A phenylalanine on an exposed strand lay at the heart of this site on a LytTR family transcriptional regulator from Emticicia. Hydrophobic residues surrounded it, with a basic loop and a helix nearby.

Target sequence: MTTPLPNPVIFLNKRTMVYANEITLVEADVNYIKIHFEEKAPLMIAVTLKKIESLFEEHGFLRIHKKFLINLSYANSALLKNETINFPGNVSIKVSRRKRSTLRKNLKKQK

Starting antibody Fv: VH: QVQLQQSAAELARPGASVKMSCKASGYTSTNSNMHWVKQRPGQGLEWIGYIDTDDGDTEYNQNFKDKTTLTADKSSSTAYMQLNSLTSEDSAVYYCARSDYTATLEYWGQGTLVTVSA VL: DIVLTQSPASLAVSLGQRATISCRASESVLSEGINSLNWFQQTPGQPPKLLIYGASNLISGVPARFSGSGSGTDFSLNIHPMEEDDTAMYFCQQMLEMTATFGGGTKLEIK

All structures and all gains or losses in binding described here came from computation, and none was checked by experiment. Binder residues carry H: or L: for the heavy or light chain, and target residues have no prefix. Numbering is sequential along each chain and follows no antibody scheme. Each variant was compared with its parent, the best design up to that point.

H:D100N, in CDR-H3, had a negative predicted effect. The aspartate had sat close to the like charge of E58, and the neutral amide hydrogen-bonded to that residue instead. Elsewhere, however, the salt bridge between L:E97 and R15 disappeared, which may have outweighed the local relief. The parent was kept.

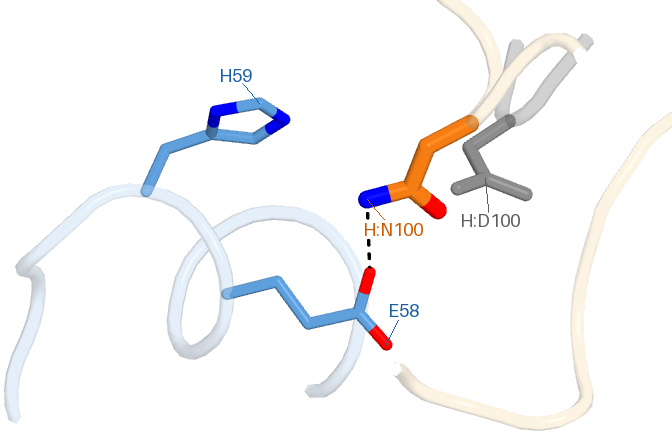
H:D100N is shown near E58 and H59, with the old side chain gray, the new one orange and target residues blue. In every panel, a dashed line is a polar contact in that particular model; the text goes by what most predictions agree on, which may be fewer bonds.

L:I34W, in CDR-L1, was expected to reduce affinity sharply. The isoleucine had nestled against V9, M17, V18 and Y19, whereas the variant could not be placed reliably on the target. Tryptophan was probably too large for this hydrophobic patch.

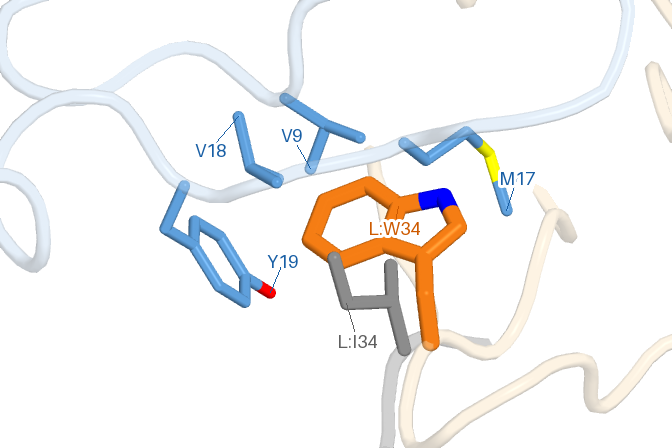
L:I34W is laid onto the parent's pose beside V9, M17, V18 and Y19.

Combining H:A103T in CDR-H3 with L:I59L in CDR-L2 gave a variant that greatly underperformed in silico. H:A103 had paired its backbone with that of V9 while touching V9 and F11, and L:I59 had rested on L5. No dependable complex emerged, and this variant alone could not separate the mutations.

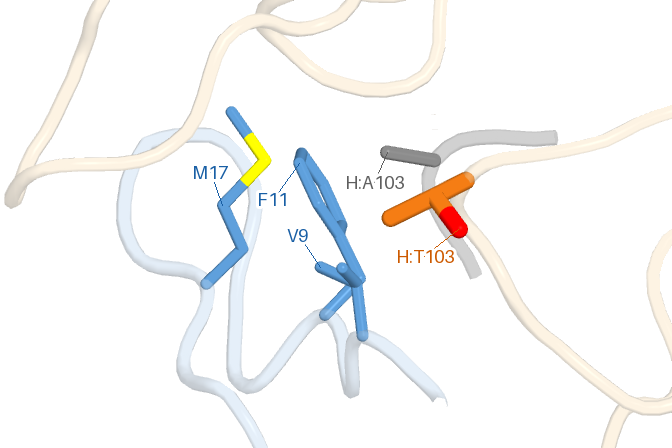
H:A103T is shown with V9, F11 and M17.

For H:T102S in CDR-H3 with L:E97K in CDR-L3, the predicted effect was strongly negative. H:T102 had only grazed the stretch from P8 to F11, while L:E97 had formed a salt bridge with R15. Putting lysine opposite arginine was a plausible cause, though the binding mode was unresolved and neither mutation was tested alone.

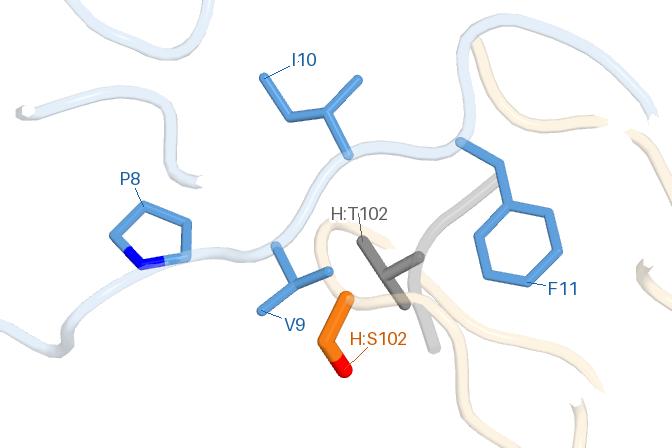
H:T102S appears alongside P8, V9, I10 and F11.

H:A103T by itself was expected to be a much weaker binder. It too lacked a credible pose, so the threonine was enough to do the damage without L:I59L. A branched side chain probably could not fit against V9 and F11 while the backbones stayed paired.

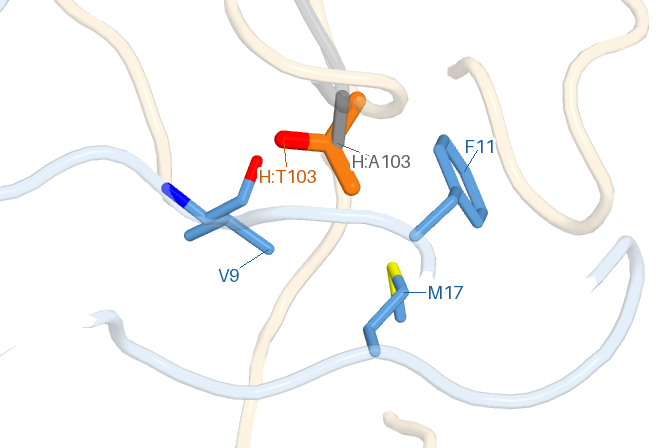
H:A103T is overlaid on the parent's pose near V9, F11 and M17.

H:D54G in CDR-H2 together with L:E32D in CDR-L1 was expected to enhance affinity. The glutamate had merely brushed T16 and M17, but the shorter aspartate hydrogen-bonded to the M17 backbone, and L:Y53 gained packing against P8 and V9. H:54 made no lasting contact before or after. The new hydrogen bond offered the more visible explanation, but the glycine may also have contributed. Both mutations were carried forward.

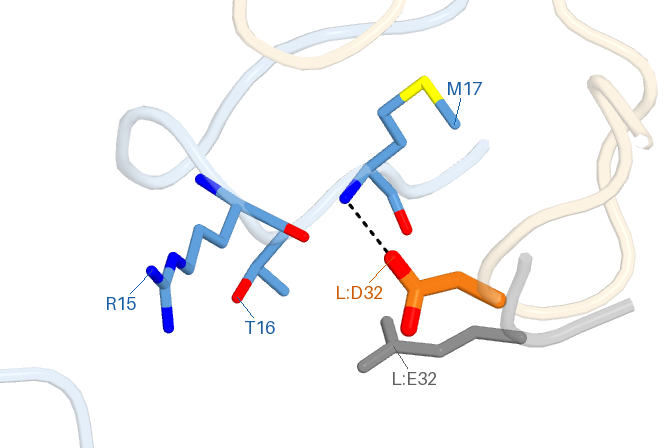
L:E32D is shown with R15, T16 and M17.

On this new parent, H:Y101D in CDR-H3 underperformed severely in silico. The tyrosine had shared a backbone hydrogen bond with F11, and the variant had no well-defined placement. Aspartate could in principle make the same bond, so the likely problem was losing the ring or bringing a charge into hydrophobic surroundings.

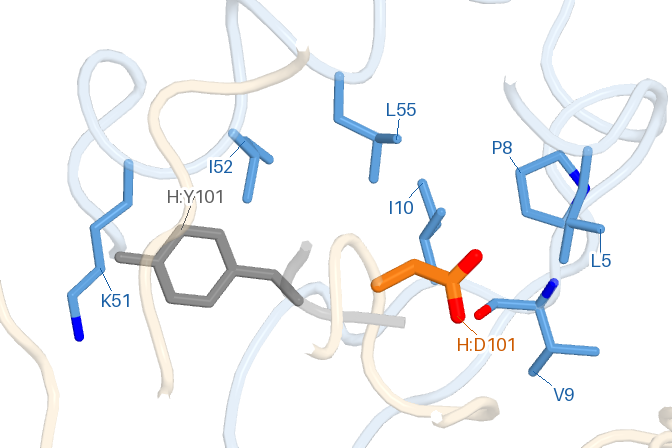
H:Y101D is laid onto the parent's pose among residues including I10, K51, I52 and L55.

The double mutation L:Y53F and L:I59F was expected to reduce affinity greatly. L:Y53, a framework residue, had lain against L5, N7, P8 and V9 and hydrogen-bonded to the N7 backbone, while L:I59 had touched L5. With no trustworthy pose, the missing hydroxyl and the added bulk at L:59 both remained suspects.

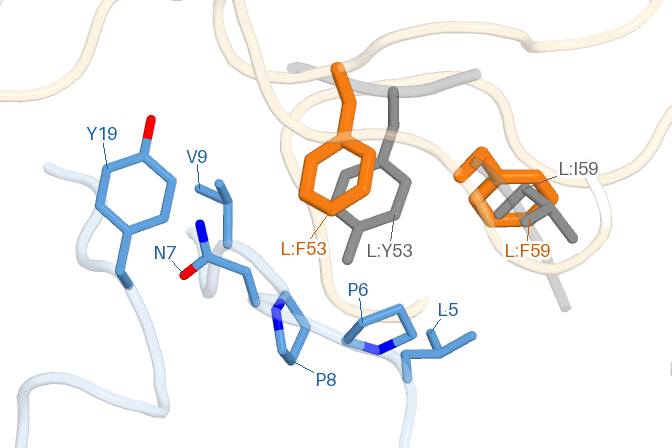
L:Y53F and L:I59F are shown with L5 through V9 and Y19.

L:D32N paired with L:N57H in CDR-L2 was expected to be a weaker binder. The asparagine kept the bond to the M17 backbone, and the histidine kept the bond to Y19 while adding packing against it. H:T102 gained contact with L5, and L:Y53 lost contact with P8. These shifts did not clearly explain the result.

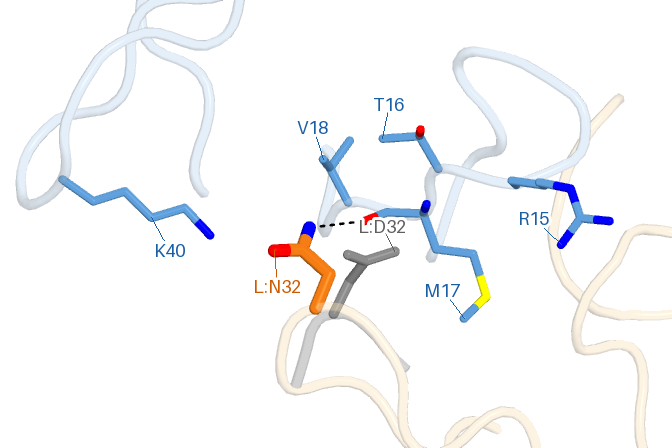
L:D32N appears with R15 through V18 and K40.

L:N57Y with L:M98D in CDR-L3 had a large negative predicted effect. In the parent, L:N57 bonded to Y19 and L:M98 lay against F11 and K14, but the variant's contacts could not be assigned. A carboxylate would be a poor partner for the F11 ring, although the bulky tyrosine could also have been responsible.

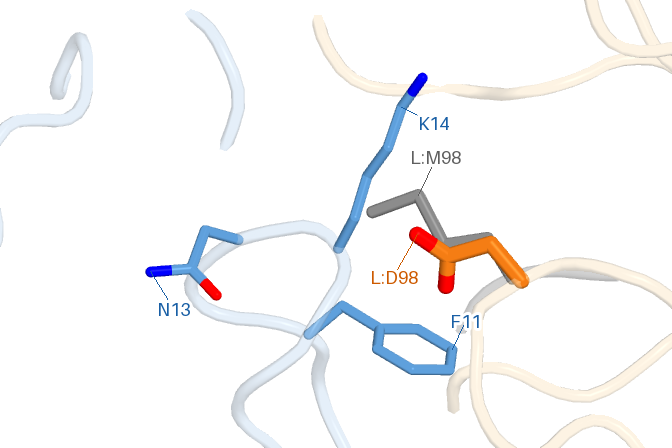
L:M98D is overlaid on the parent's pose beside F11, N13 and K14.

H:S29Y, in CDR-H1, left predicted affinity essentially unchanged. The serine had skimmed S54 and E58, the tyrosine found no stable partner, and L:Y53 lost its contact with P8. This edge of the interface seemed to tolerate a ring without benefiting, and the parent was retained.

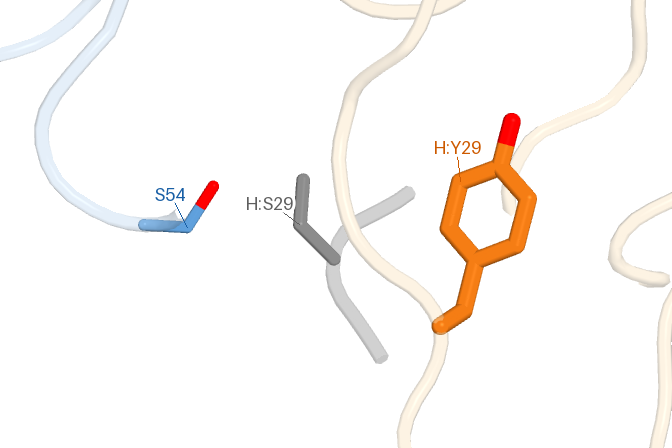
H:S29Y is shown near S54.

The variant carrying L:S31D in CDR-L1 and L:I59M underperformed by a wide margin in silico. The serine had been in slight contact with M17, and the isoleucine had packed against L5. No reliable complex was available to show whether the added charge or the longer side chain was at fault.

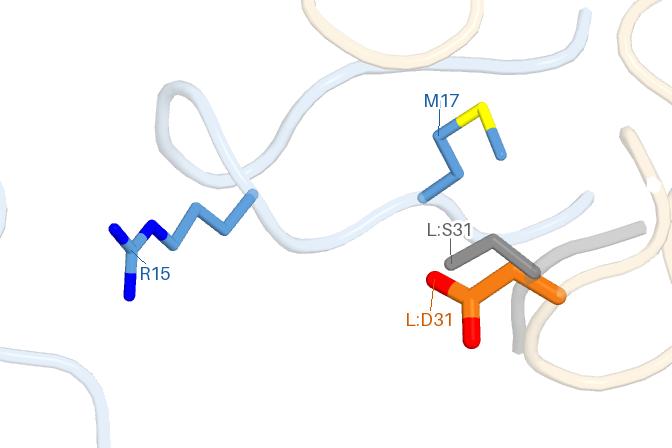
L:S31D is laid onto the parent's pose near R15 and M17.

H:Y101D combined with H:T104I, also in CDR-H3, was expected to be a far weaker binder. The parent's residues had engaged the F11 backbone and L5, respectively, and the variant's position was uncertain. Isoleucine did not rescue the aspartate mutation, and its own effect remained unknown.

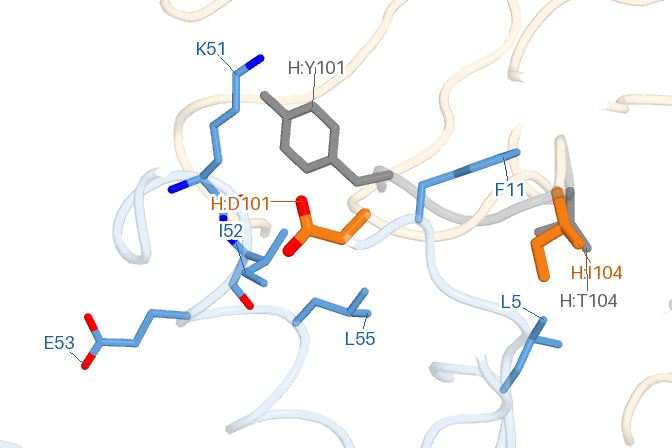
H:Y101D and H:T104I are overlaid on the parent's pose with residues including L5, F11, K51 and L55.

The predicted effect of L:Y53W was strongly negative. No convincing arrangement replaced the tyrosine's fit against L5 and N7 through V9. The larger indole probably crowded this segment and could not reproduce the hydrogen bond to the N7 backbone.

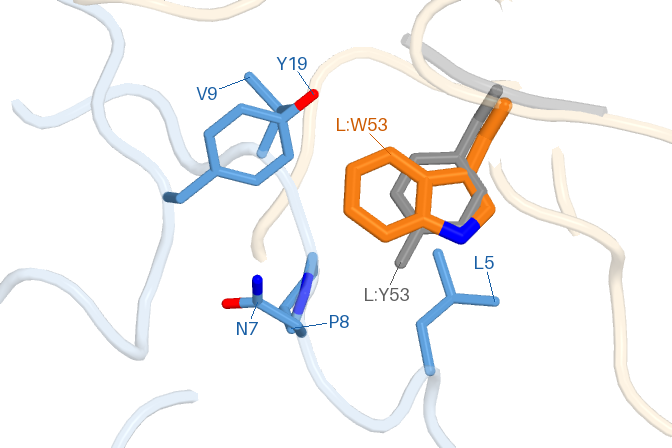
L:Y53W is laid onto the parent's pose beside L5, N7, P8, V9 and Y19.

L:I59A outperformed the parent in silico. Alanine gave up the packing against L5 and only grazed P4, and L:Y53 lost contact with P8 and V9. Across the interface, though, H:T28 gained a backbone hydrogen bond with E58, and H:S29 both bonded to and packed against E57. Trimming the side chain may have let the Fv settle differently and bring CDR-H1 to the end of the helix. The mutation was carried forward.

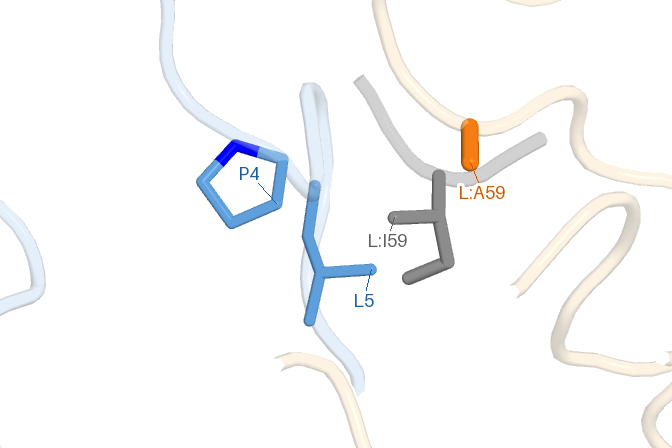
L:I59A is shown with P4 and L5.

Made on that parent, L:N57S was expected to reduce affinity. The hydrogen bond to Y19 vanished, presumably because serine was too short to reach. The contacts of H:T28 and H:S29 with E58 and E57 went too, suggesting that the two ends of the interface were coupled.

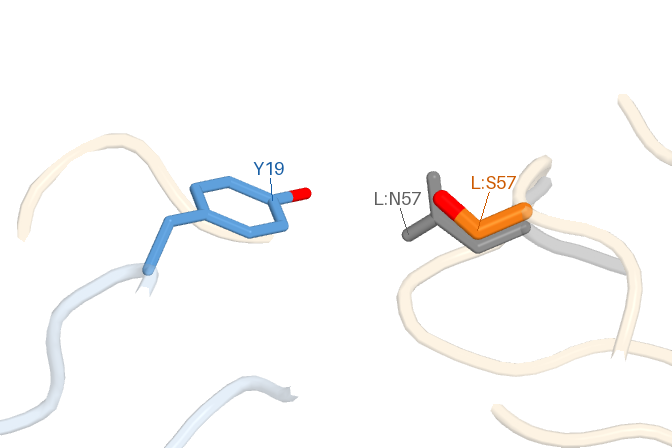
L:N57S appears beside Y19.

L:S36Y, in CDR-L1, underperformed heavily in silico. The small serine had fitted against M17, and the variant gave no dependable pose. There was probably too little room for an aromatic ring.

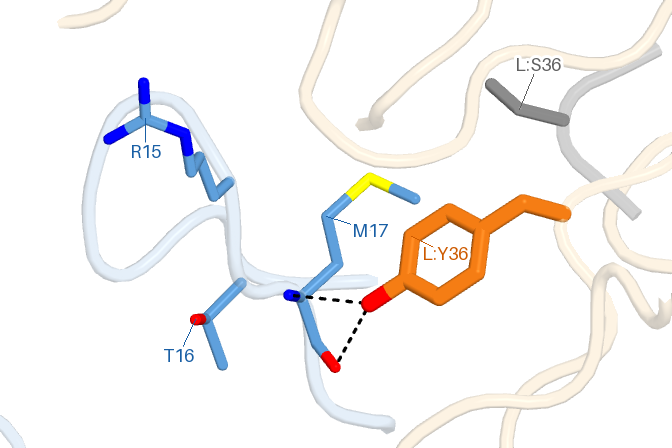
L:S36Y is shown with R15, T16 and M17.

With L:M98F, the predicted effect was negative. Methionine had touched F11, N13 and K14, whereas phenylalanine kept only F11 and K14. L:M95 gained contact with F11, but H:S29 let go of E57 and H:D52 lost its salt bridge with K51. The rigid ring may have shifted the Fv where flexible methionine had conformed to the surface.

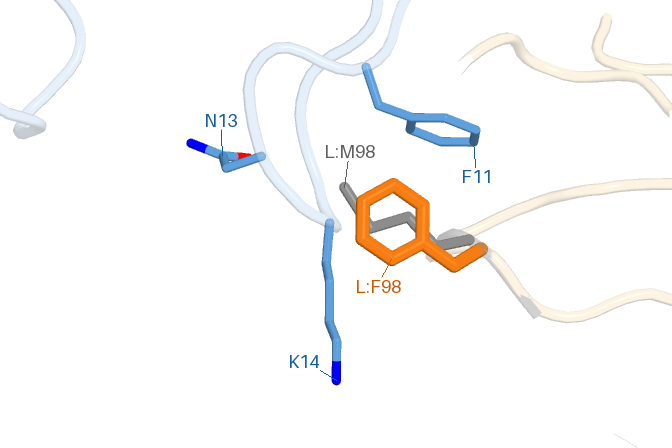
L:M98F appears with F11, N13 and K14.

The best design overall carried H:D54G, L:E32D and L:I59A. It was expected to be a much stronger binder than the starting Fv, although its modelled interface was only moderately certain.

Final sequence: VH: QVQLQQSAAELARPGASVKMSCKASGYTSTNSNMHWVKQRPGQGLEWIGYIDTGDGDTEYNQNFKDKTTLTADKSSSTAYMQLNSLTSEDSAVYYCARSDYTATLEYWGQGTLVTVSA VL: DIVLTQSPASLAVSLGQRATISCRASESVLSDGINSLNWFQQTPGQPPKLLIYGASNLASGVPARFSGSGSGTDFSLNIHPMEEDDTAMYFCQQMLEMTATFGGGTKLEIK

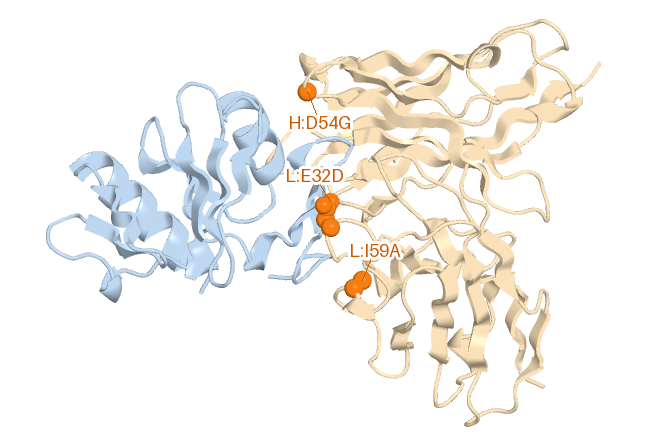
The whole final complex is shown with the target pale blue, the binder pale orange and the side chains that differ from the start as orange spheres.

The predictions favored a CDR-H3 that paired backbone to backbone with V9 and F11, with tyrosine at H:101 and a small alanine at H:103. Around that core they favored moderately sized hydrophobic residues, isoleucine at L:34 and methionine at L:98, and small ones at L:36 and L:59. The preferred hydrogen-bonding partners were tyrosine at L:53 for the N7 backbone, asparagine at L:57 for Y19, and aspartate at L:32 for the M17 backbone, though the benefit of that aspartate was never separated from H:D54G.

At the rim of the best model, acidic side chains met the target's basic ones: H:D57 and H:E59 at K14, L:E97 at R15, and H:D52 and H:D55 at K51. H:R98 paired with E58, and small polar CDR-H1 residues reached S54, E57 and E58. Most of these rim positions were never varied. The predictions argued against larger aromatic residues at L:34, L:36, L:53 and L:98, branching at H:103, an acid at H:101 and shortening L:57. They also argued against neutralizing H:D100 to asparagine, despite its apparent charge conflict with E58.